The surface that this 93-residue minibinder covers on the addiction module toxin RelE, from Betaproteobacteria, spans several strands and the helices and loops beside them. It is rich in arginine, with some leucine, tyrosine and acidic residues mixed in.

Target sequence: MTGRRLRIKRRAELDIETVEHYYLGKAGKAVADGAVDAILARVRKLAALEVDYRPGIREGTREYVMDRYPYVLVYRDRAGTVELLRVLHQRAEYFNRRKR

Starting binder sequence: SPRENLLRLLRELREDAEADGDPEVAEEARRLAEEVERDPRITREAADRIARVASDQGVPVELVPASAAGSDLLAHNVGDPPNPVVVIPVVEQ

Predicted structure:
């Protein structure tokens, strides 16, 4: 049984801190911790399960849409390492809504 | 200023690459900042290098011809949502 290595890139770390800050202000520490824990648990599963989800809107990326949170995990596999690039709200401009 | 905005972006990309332990990416961001400081007219080759460094860190970049966009669009987007798309005006060599 093999899994891929996991690397959380700096911008993804900052994105997670933004999620934490948002929930801390909205609903308190317990809710914020729960959201961060859910994100990290899913990220670890992406690497461990060797299952890739839909191709991302940006070349070379993949996207996993969180079930219970309005966030999308943007990641890629580079040489057998899963790199988490971003954790973004599903309405972020990163996803370029293709209005044209 | 547009030059200052692009230099700010490149500094952020360098710092993030350093934090990621990616010294080759950090060095490229540093070299690009020096090139921009010397000549703010961005060639297609320089813009491709900037986009590659930004893409490595999940920062979306859009390249536009300098003749089609004002300099205020350099390293800028129209809105203010978190995580904007970076627009870089490009000149021909």
């Amino acid at each position: 049984m093999t899994g891929r290595r996991l690397r959380i890139k700096r911008r993804a770390e900052l994105d997670i801190e933004t999620v934490e800050h948002y929930y801390l202000g909205k609903a308190g520490k317990a809710v914020a911790d729960g959201a961060v824990d859910a994100i990290l648990a899913r990220v670890r599963k992406l690497a461990a399960l060797e299952v890739d989800y839909r191709p991302g809107i940006r070349e070379g990326t993949r996207e996993y849409v969180m079930d219970r949170y309005p966030y999308v995990l943007v990641y890629r596999d580079r040489a057998g390492t899963v790199e988490l690039l971003r954790v973004l709200h599903q309405r972020a401009e990163y996803f370029n809504r293709r209005k044209r | 200023s547009p030059r200052e905005n692009l230099l700010r972006l490149l500094r952020e990309l360098r710092e993030d690459a350093e934090a990621d332990g990616d010294p080759e990416v950090a060095e490229e961001a540093r070299r690009l900042a020096e090139e921009v400081e010397r000549d703010p007219r961005i060639t297609r080759e320089a813009a491709d290098r900037i986009a590659r460094v930004a893409s490595d860190q999940g920062v979306p970049v859009e390249l536009v011809p300098a003749s089609a966009a004002g300099s205020d669009l350099l390293a800028h987007n129209v809105g203010d949502p978190p995580n904007p798309v970076v627009v870089i005006p490009v000149v021909e060599q």

All structures and binding effects here are inferred by computation, not observed in experiments.

At the start, the binder's first helix and the following loop face target R7, K9, R10 and R11. Its third helix reaches target K9, R76 and R78, and the next loop meets target R11, R58, R86 and Y94. Each variant makes one replacement in the current lead, the best design so far, and is compared with it.

Is a colleague right to expect that the D22N variant binds more poorly than the starting design? Yes, predicted binding is far poorer. Binder D22, in the loop after the first helix, forms salt bridges with target R7 and K9. Asparagine has a similar shape but no charge, and the variant has no reliable placement on the target, which suggests that the charge matters.

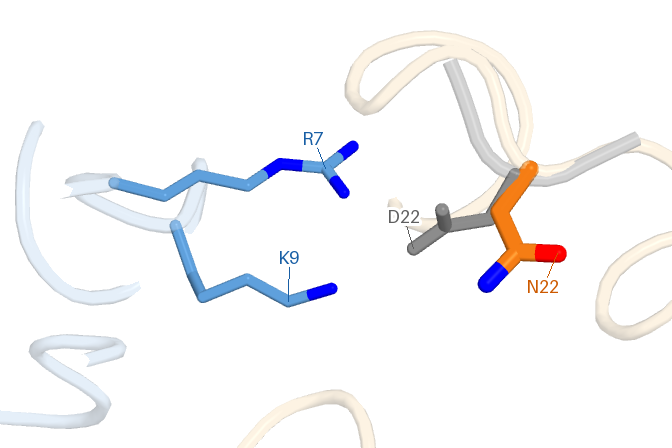
D22N near target R7 and K9, with the old side chain gray, the new one orange and target residues blue. Here and below, any dashes link polar atoms that lie close in one sampled model; the text follows the consensus of the predictions, so the two can differ.

True or false: would N83H outperform the current lead? False, it is predicted to underperform. In a binder loop, N83 only grazes target E93 and Y94, whereas the larger histidine rests against target A92. That exchange does not readily explain the decline.

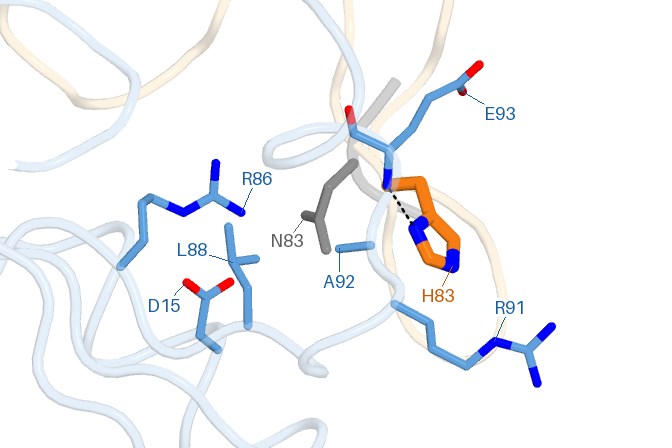
N83H among target D15, R86, L88, R91, A92 and E93.

Tighter or looser binding after E62Y? Neither, really, in the prediction. E62, on the binder's first strand, has no consistent partner. Tyrosine hydrogen-bonds to target R58 and the backbone of N96, and binder V78 gains packing against target E93. Added contacts need not add up to a better design, and the replacement is not kept.

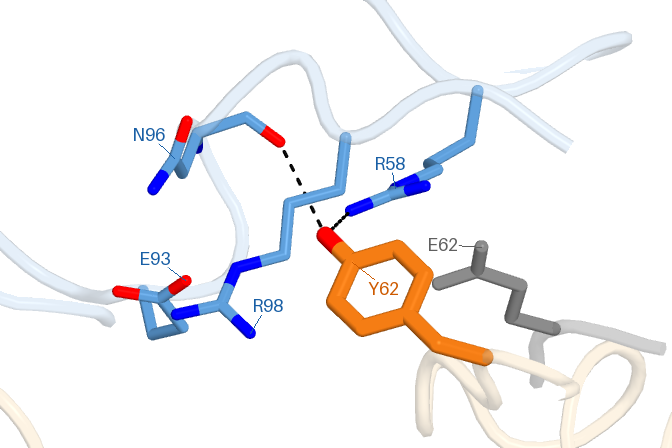
E62Y with target R58, E93, N96 and R98.

Is binding lower or higher after L13Q? Much lower, as modelled. L13, in the binder's first helix, makes only glancing contact with target R11, yet glutamine leaves the binding arrangement uncertain. The interface offers little explanation; perhaps leucine supports the binder's own fold in a way that a polar side chain cannot.

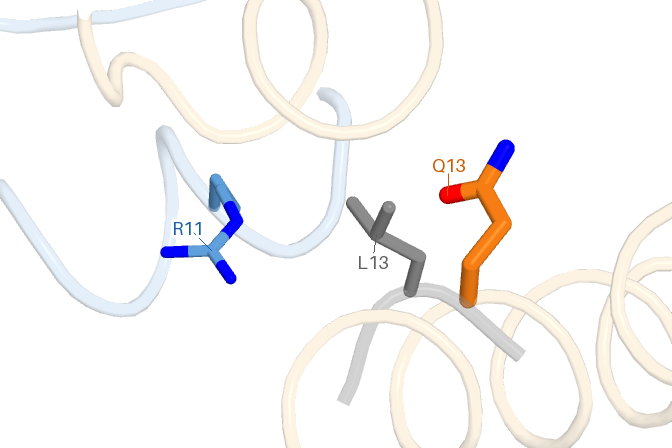
L13Q laid onto the earlier design's pose, beside target R11.

Does G58R improve binding, or is it a liability? It is a serious predicted liability. The backbone of binder G58, in the loop after the third helix, hydrogen-bonds to target R86. With arginine, no convincing complex emerges. This loop may need glycine's small size or its freedom to bend.

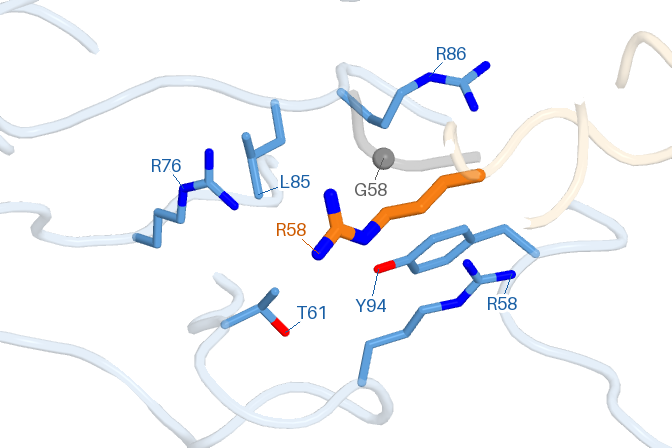
G58R among target R58, T61, R76, L85, R86 and Y94.

Can you say what P60E does to the interaction? It is predicted to loosen it. In the same binder loop, P60 lies against target R58 and Y94, while the glutamate variant cannot be placed with confidence. Proline's rigid, nonpolar ring probably suits these flat side chains better than a flexible acid does.

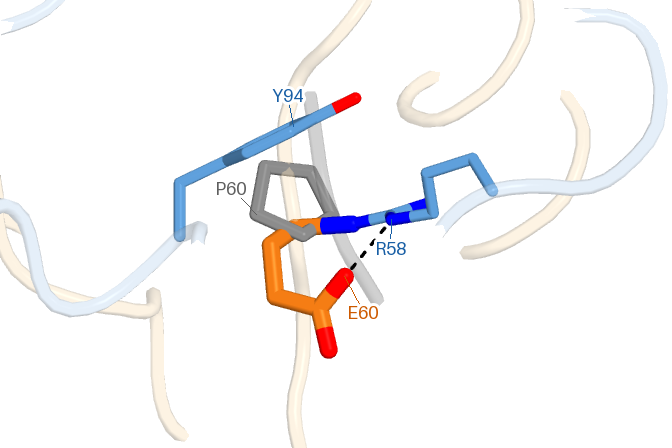
P60E beside target R58 and Y94.

Would you agree with a colleague who thinks Q57F binds more poorly than the current lead? Your colleague is right by a wide margin, according to the prediction. Q57, in the binder's third helix, lightly brushes target R11, L85 and R86. Phenylalanine leaves the docking unresolved. Its ring may fit badly here, though such faint contacts cannot establish the cause.

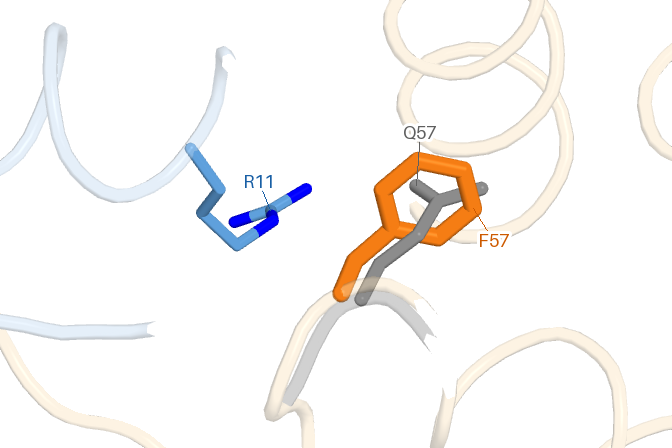
Q57F next to target R11.

True or false: would D56Y bind better than the current lead? False, it is expected to fall far short. From the binder's third helix, D56 forms salt bridges with target K9, R76 and R78, and its backbone hydrogen-bonds to R76. The tyrosine variant finds no dependable position, plausibly because a bulky, neutral ring cannot satisfy this positive cluster.

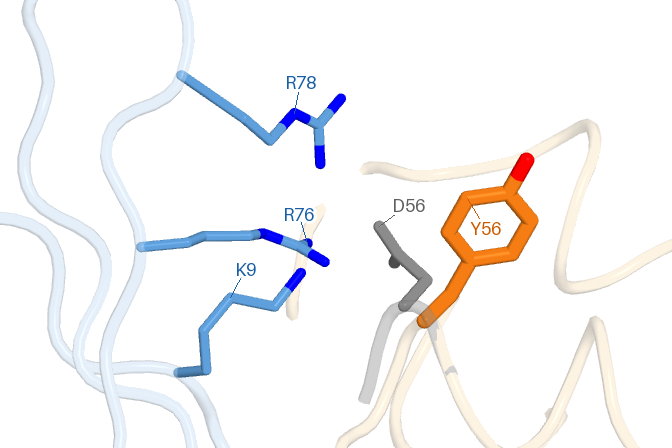
D56Y with target K9, R76 and R78.

Tighter or looser after G58E? Far looser, by prediction. The binder's placement becomes doubtful, and with it the backbone hydrogen bond to target R86. Since positive and negative replacements both fare badly, the likelier problem is the loss of glycine itself.

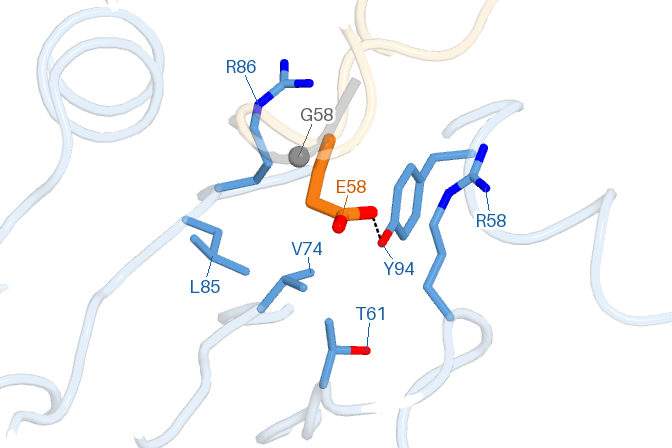
G58E among target R58, T61, V74, L85, R86 and Y94.

Is binding lower or higher after P84G? Predicted binding is higher, and this variant becomes the current lead. Proline and glycine at this binder loop position both merely skim target E93. Elsewhere, however, binder E62 gains a salt bridge with target R58. A more flexible loop may let the nearby strands settle more favorably.

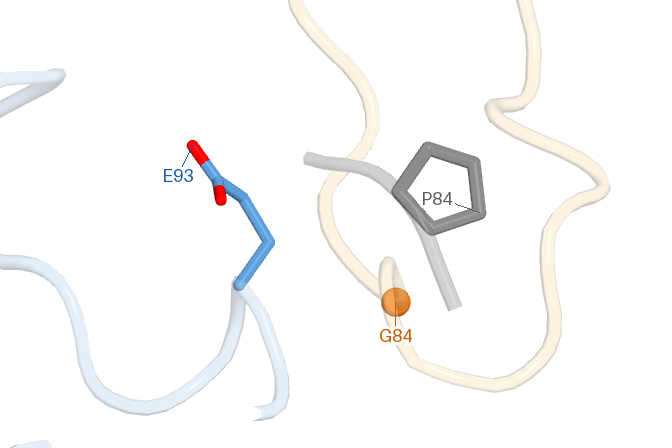
P84G beside target E93.

Does D20R improve binding, or is it a liability? It is computed to be a major liability. D20, in the binder's first helix, packs against target K9, forms a salt bridge with it and hydrogen-bonds to the backbone of target R10. Arginine yields no trustworthy arrangement. It is longer and oppositely charged, so it probably cannot reproduce that close fit.

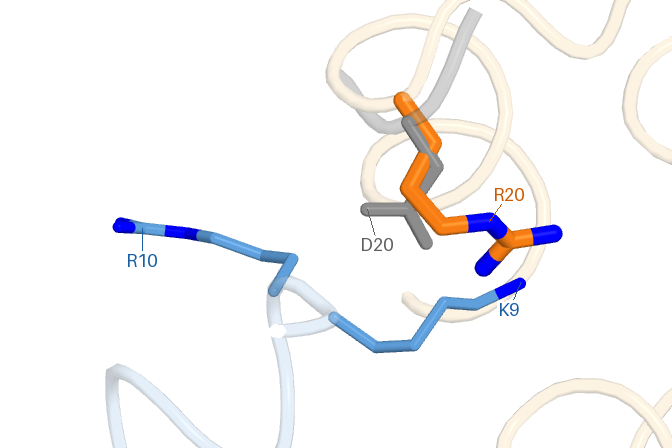
D20R laid onto the earlier design's pose, with target K9 and R10.

What does D22N do to the interaction now that the binder carries G84? It greatly loosens the modelled interaction. In the current lead, binder D22 pairs with target K9, and asparagine again leaves the complex ill defined. The altered loop apparently does not compensate for the missing charge.

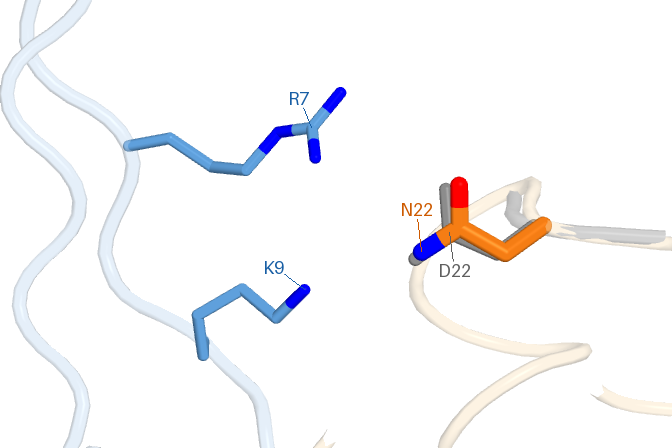
D22N laid onto the earlier design's pose, with target R7 and K9.

Is it true, as a colleague suspects, that D20E binds more poorly than the current lead? Yes, far more poorly in the prediction. Glutamate keeps the contacts with target K9 and the R10 backbone, but binder A19 loses its packing against R10, and binder D22 loses its salt bridge with K9. The extra methylene seems to preserve local contacts at the neighbors' expense.

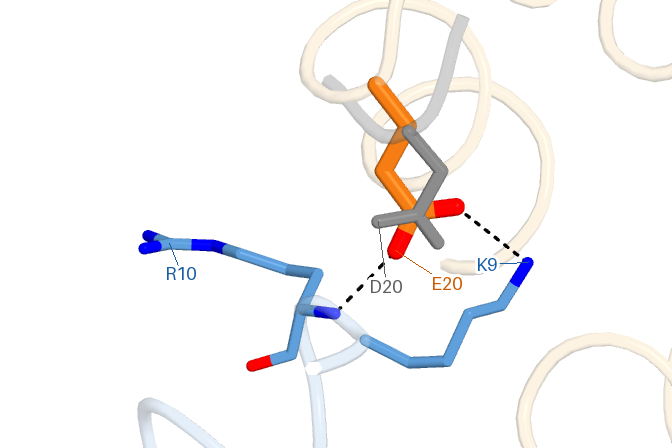
D20E beside target K9 and R10.

True or false: would D56E outperform the current lead? True, it is predicted to, and it is carried forward with P84G. Glutamate retains the salt bridges with target R76 and R78, giving up the one with K9 and the backbone hydrogen bond to R76. The backbone of binder S55 now bonds to R76, and binder D20 gains packing against target R10. A longer acid may let the third helix sit more comfortably while still reaching the arginines.

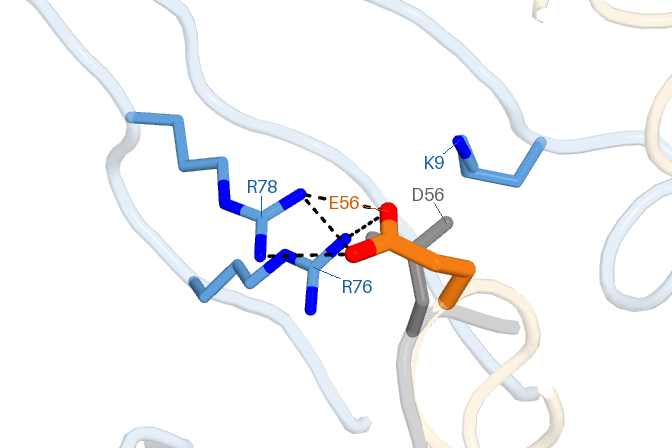
D56E with target K9, R76 and R78.

Tighter or looser binding after D16Y? Tighter, as computed, so it joins P84G and D56E in the current lead. In the binder's first helix, D16 packs against target R10 and forms a salt bridge with R11. Tyrosine lies against target R10, R11 and L14 and hydrogen-bonds to R11.

Elsewhere, binder E12 loses its salt bridge with target R11, while binder N83 gains a hydrogen bond to target R86. Binder E56 now pairs with target K9, though it also comes near the like-charged target E83. Arginine offers a hydrocarbon stem as well as a charge, and the broader packing, together with the new polar contacts, plausibly outweighs the costs.

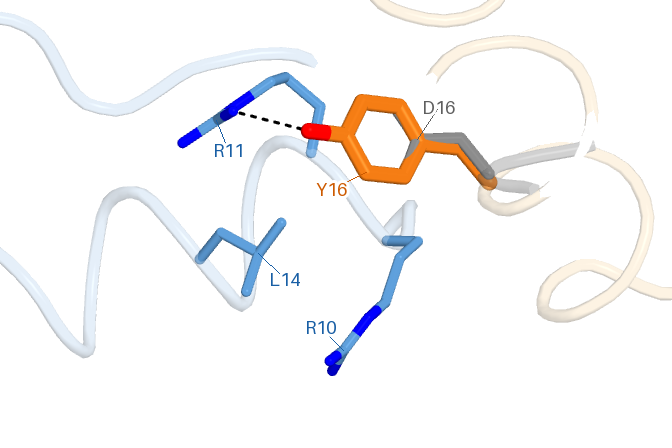
D16Y with target R10, R11 and L14.

Is binding lower or higher after D20E, with binder Y16 and E56 in place? Predicted binding is far lower. Binder D20 here engages target K9 and R10, and its backbone hydrogen-bonds to target R7. With glutamate, the binder has no well-supported position, again suggesting that length matters at this site.

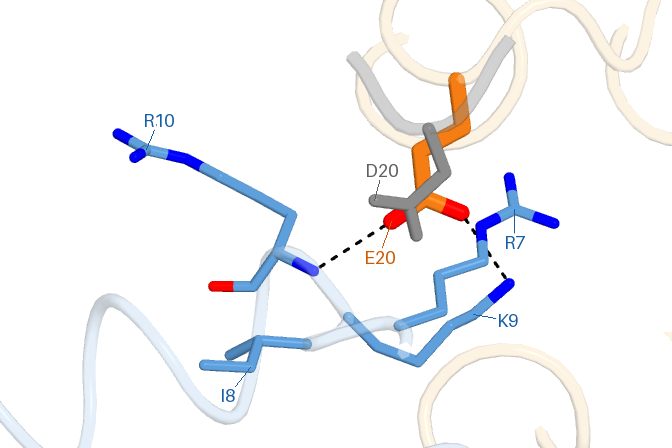
D20E among target R7, I8, K9 and R10.

Does D22N improve binding in this lead, or is it a liability? It remains a severe predicted liability. Binder D22 forms salt bridges with target R7 and K9, whereas asparagine makes no lasting contact. Binder D20 also loses packing against target R10, and binder P82 loses its backbone hydrogen bond to target R86. Binder E56 no longer sits close to target E83, but any relief appears too small to compensate.

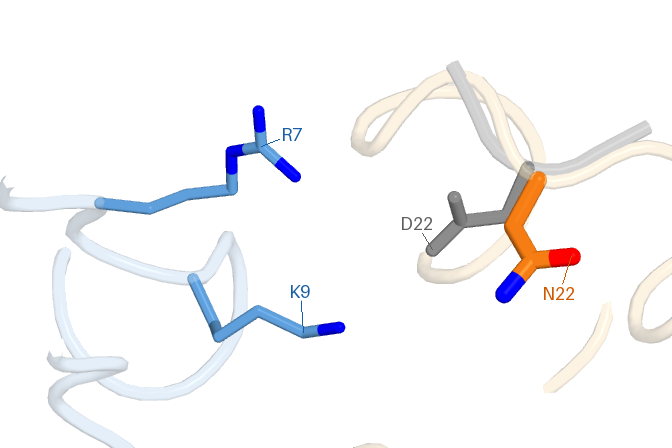
D22N beside target R7 and K9.

The best design overall carries D16Y, D56E and P84G. It is predicted to bind far better than the starting design, and its interface is modelled with confidence.

Final binder sequence: SPRENLLRLLRELREYAEADGDPEVAEEARRLAEEVERDPRITREAADRIARVASEQGVPVELVPASAAGSDLLAHNVGDPPNGVVVIPVVEQ

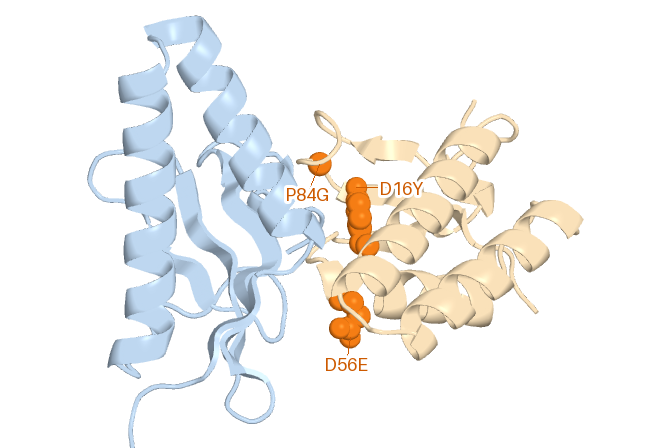
The whole final complex, with the target pale blue, the binder pale orange and the side chains that differ from the start as orange spheres.

For this target, the predictions favor acids of the appropriate length facing its positive clusters. On the binder, that means aspartate at 20 for target K9 and the R10 backbone, aspartate at 22 for target R7 and K9, and glutamate at 56 for target K9, R76 and R78. They also favor packing against arginines, with tyrosine at binder position 16 across target R10, R11 and L14, and proline at 60 against target R58 and Y94.

Glycine is preferred at binder position 58, whose backbone meets target R86, and at 84. Around the latter, binder N83 contacts target R86, L88 and the Y94 backbone, while binder E62 pairs with target R58 and R98. The predictions argue against neutralizing binder D22, lengthening D20 or reversing its charge, giving G58 a long charged side chain, trading P60 for an acid, making L13 polar, or placing aromatic rings at 56, 57 or 83.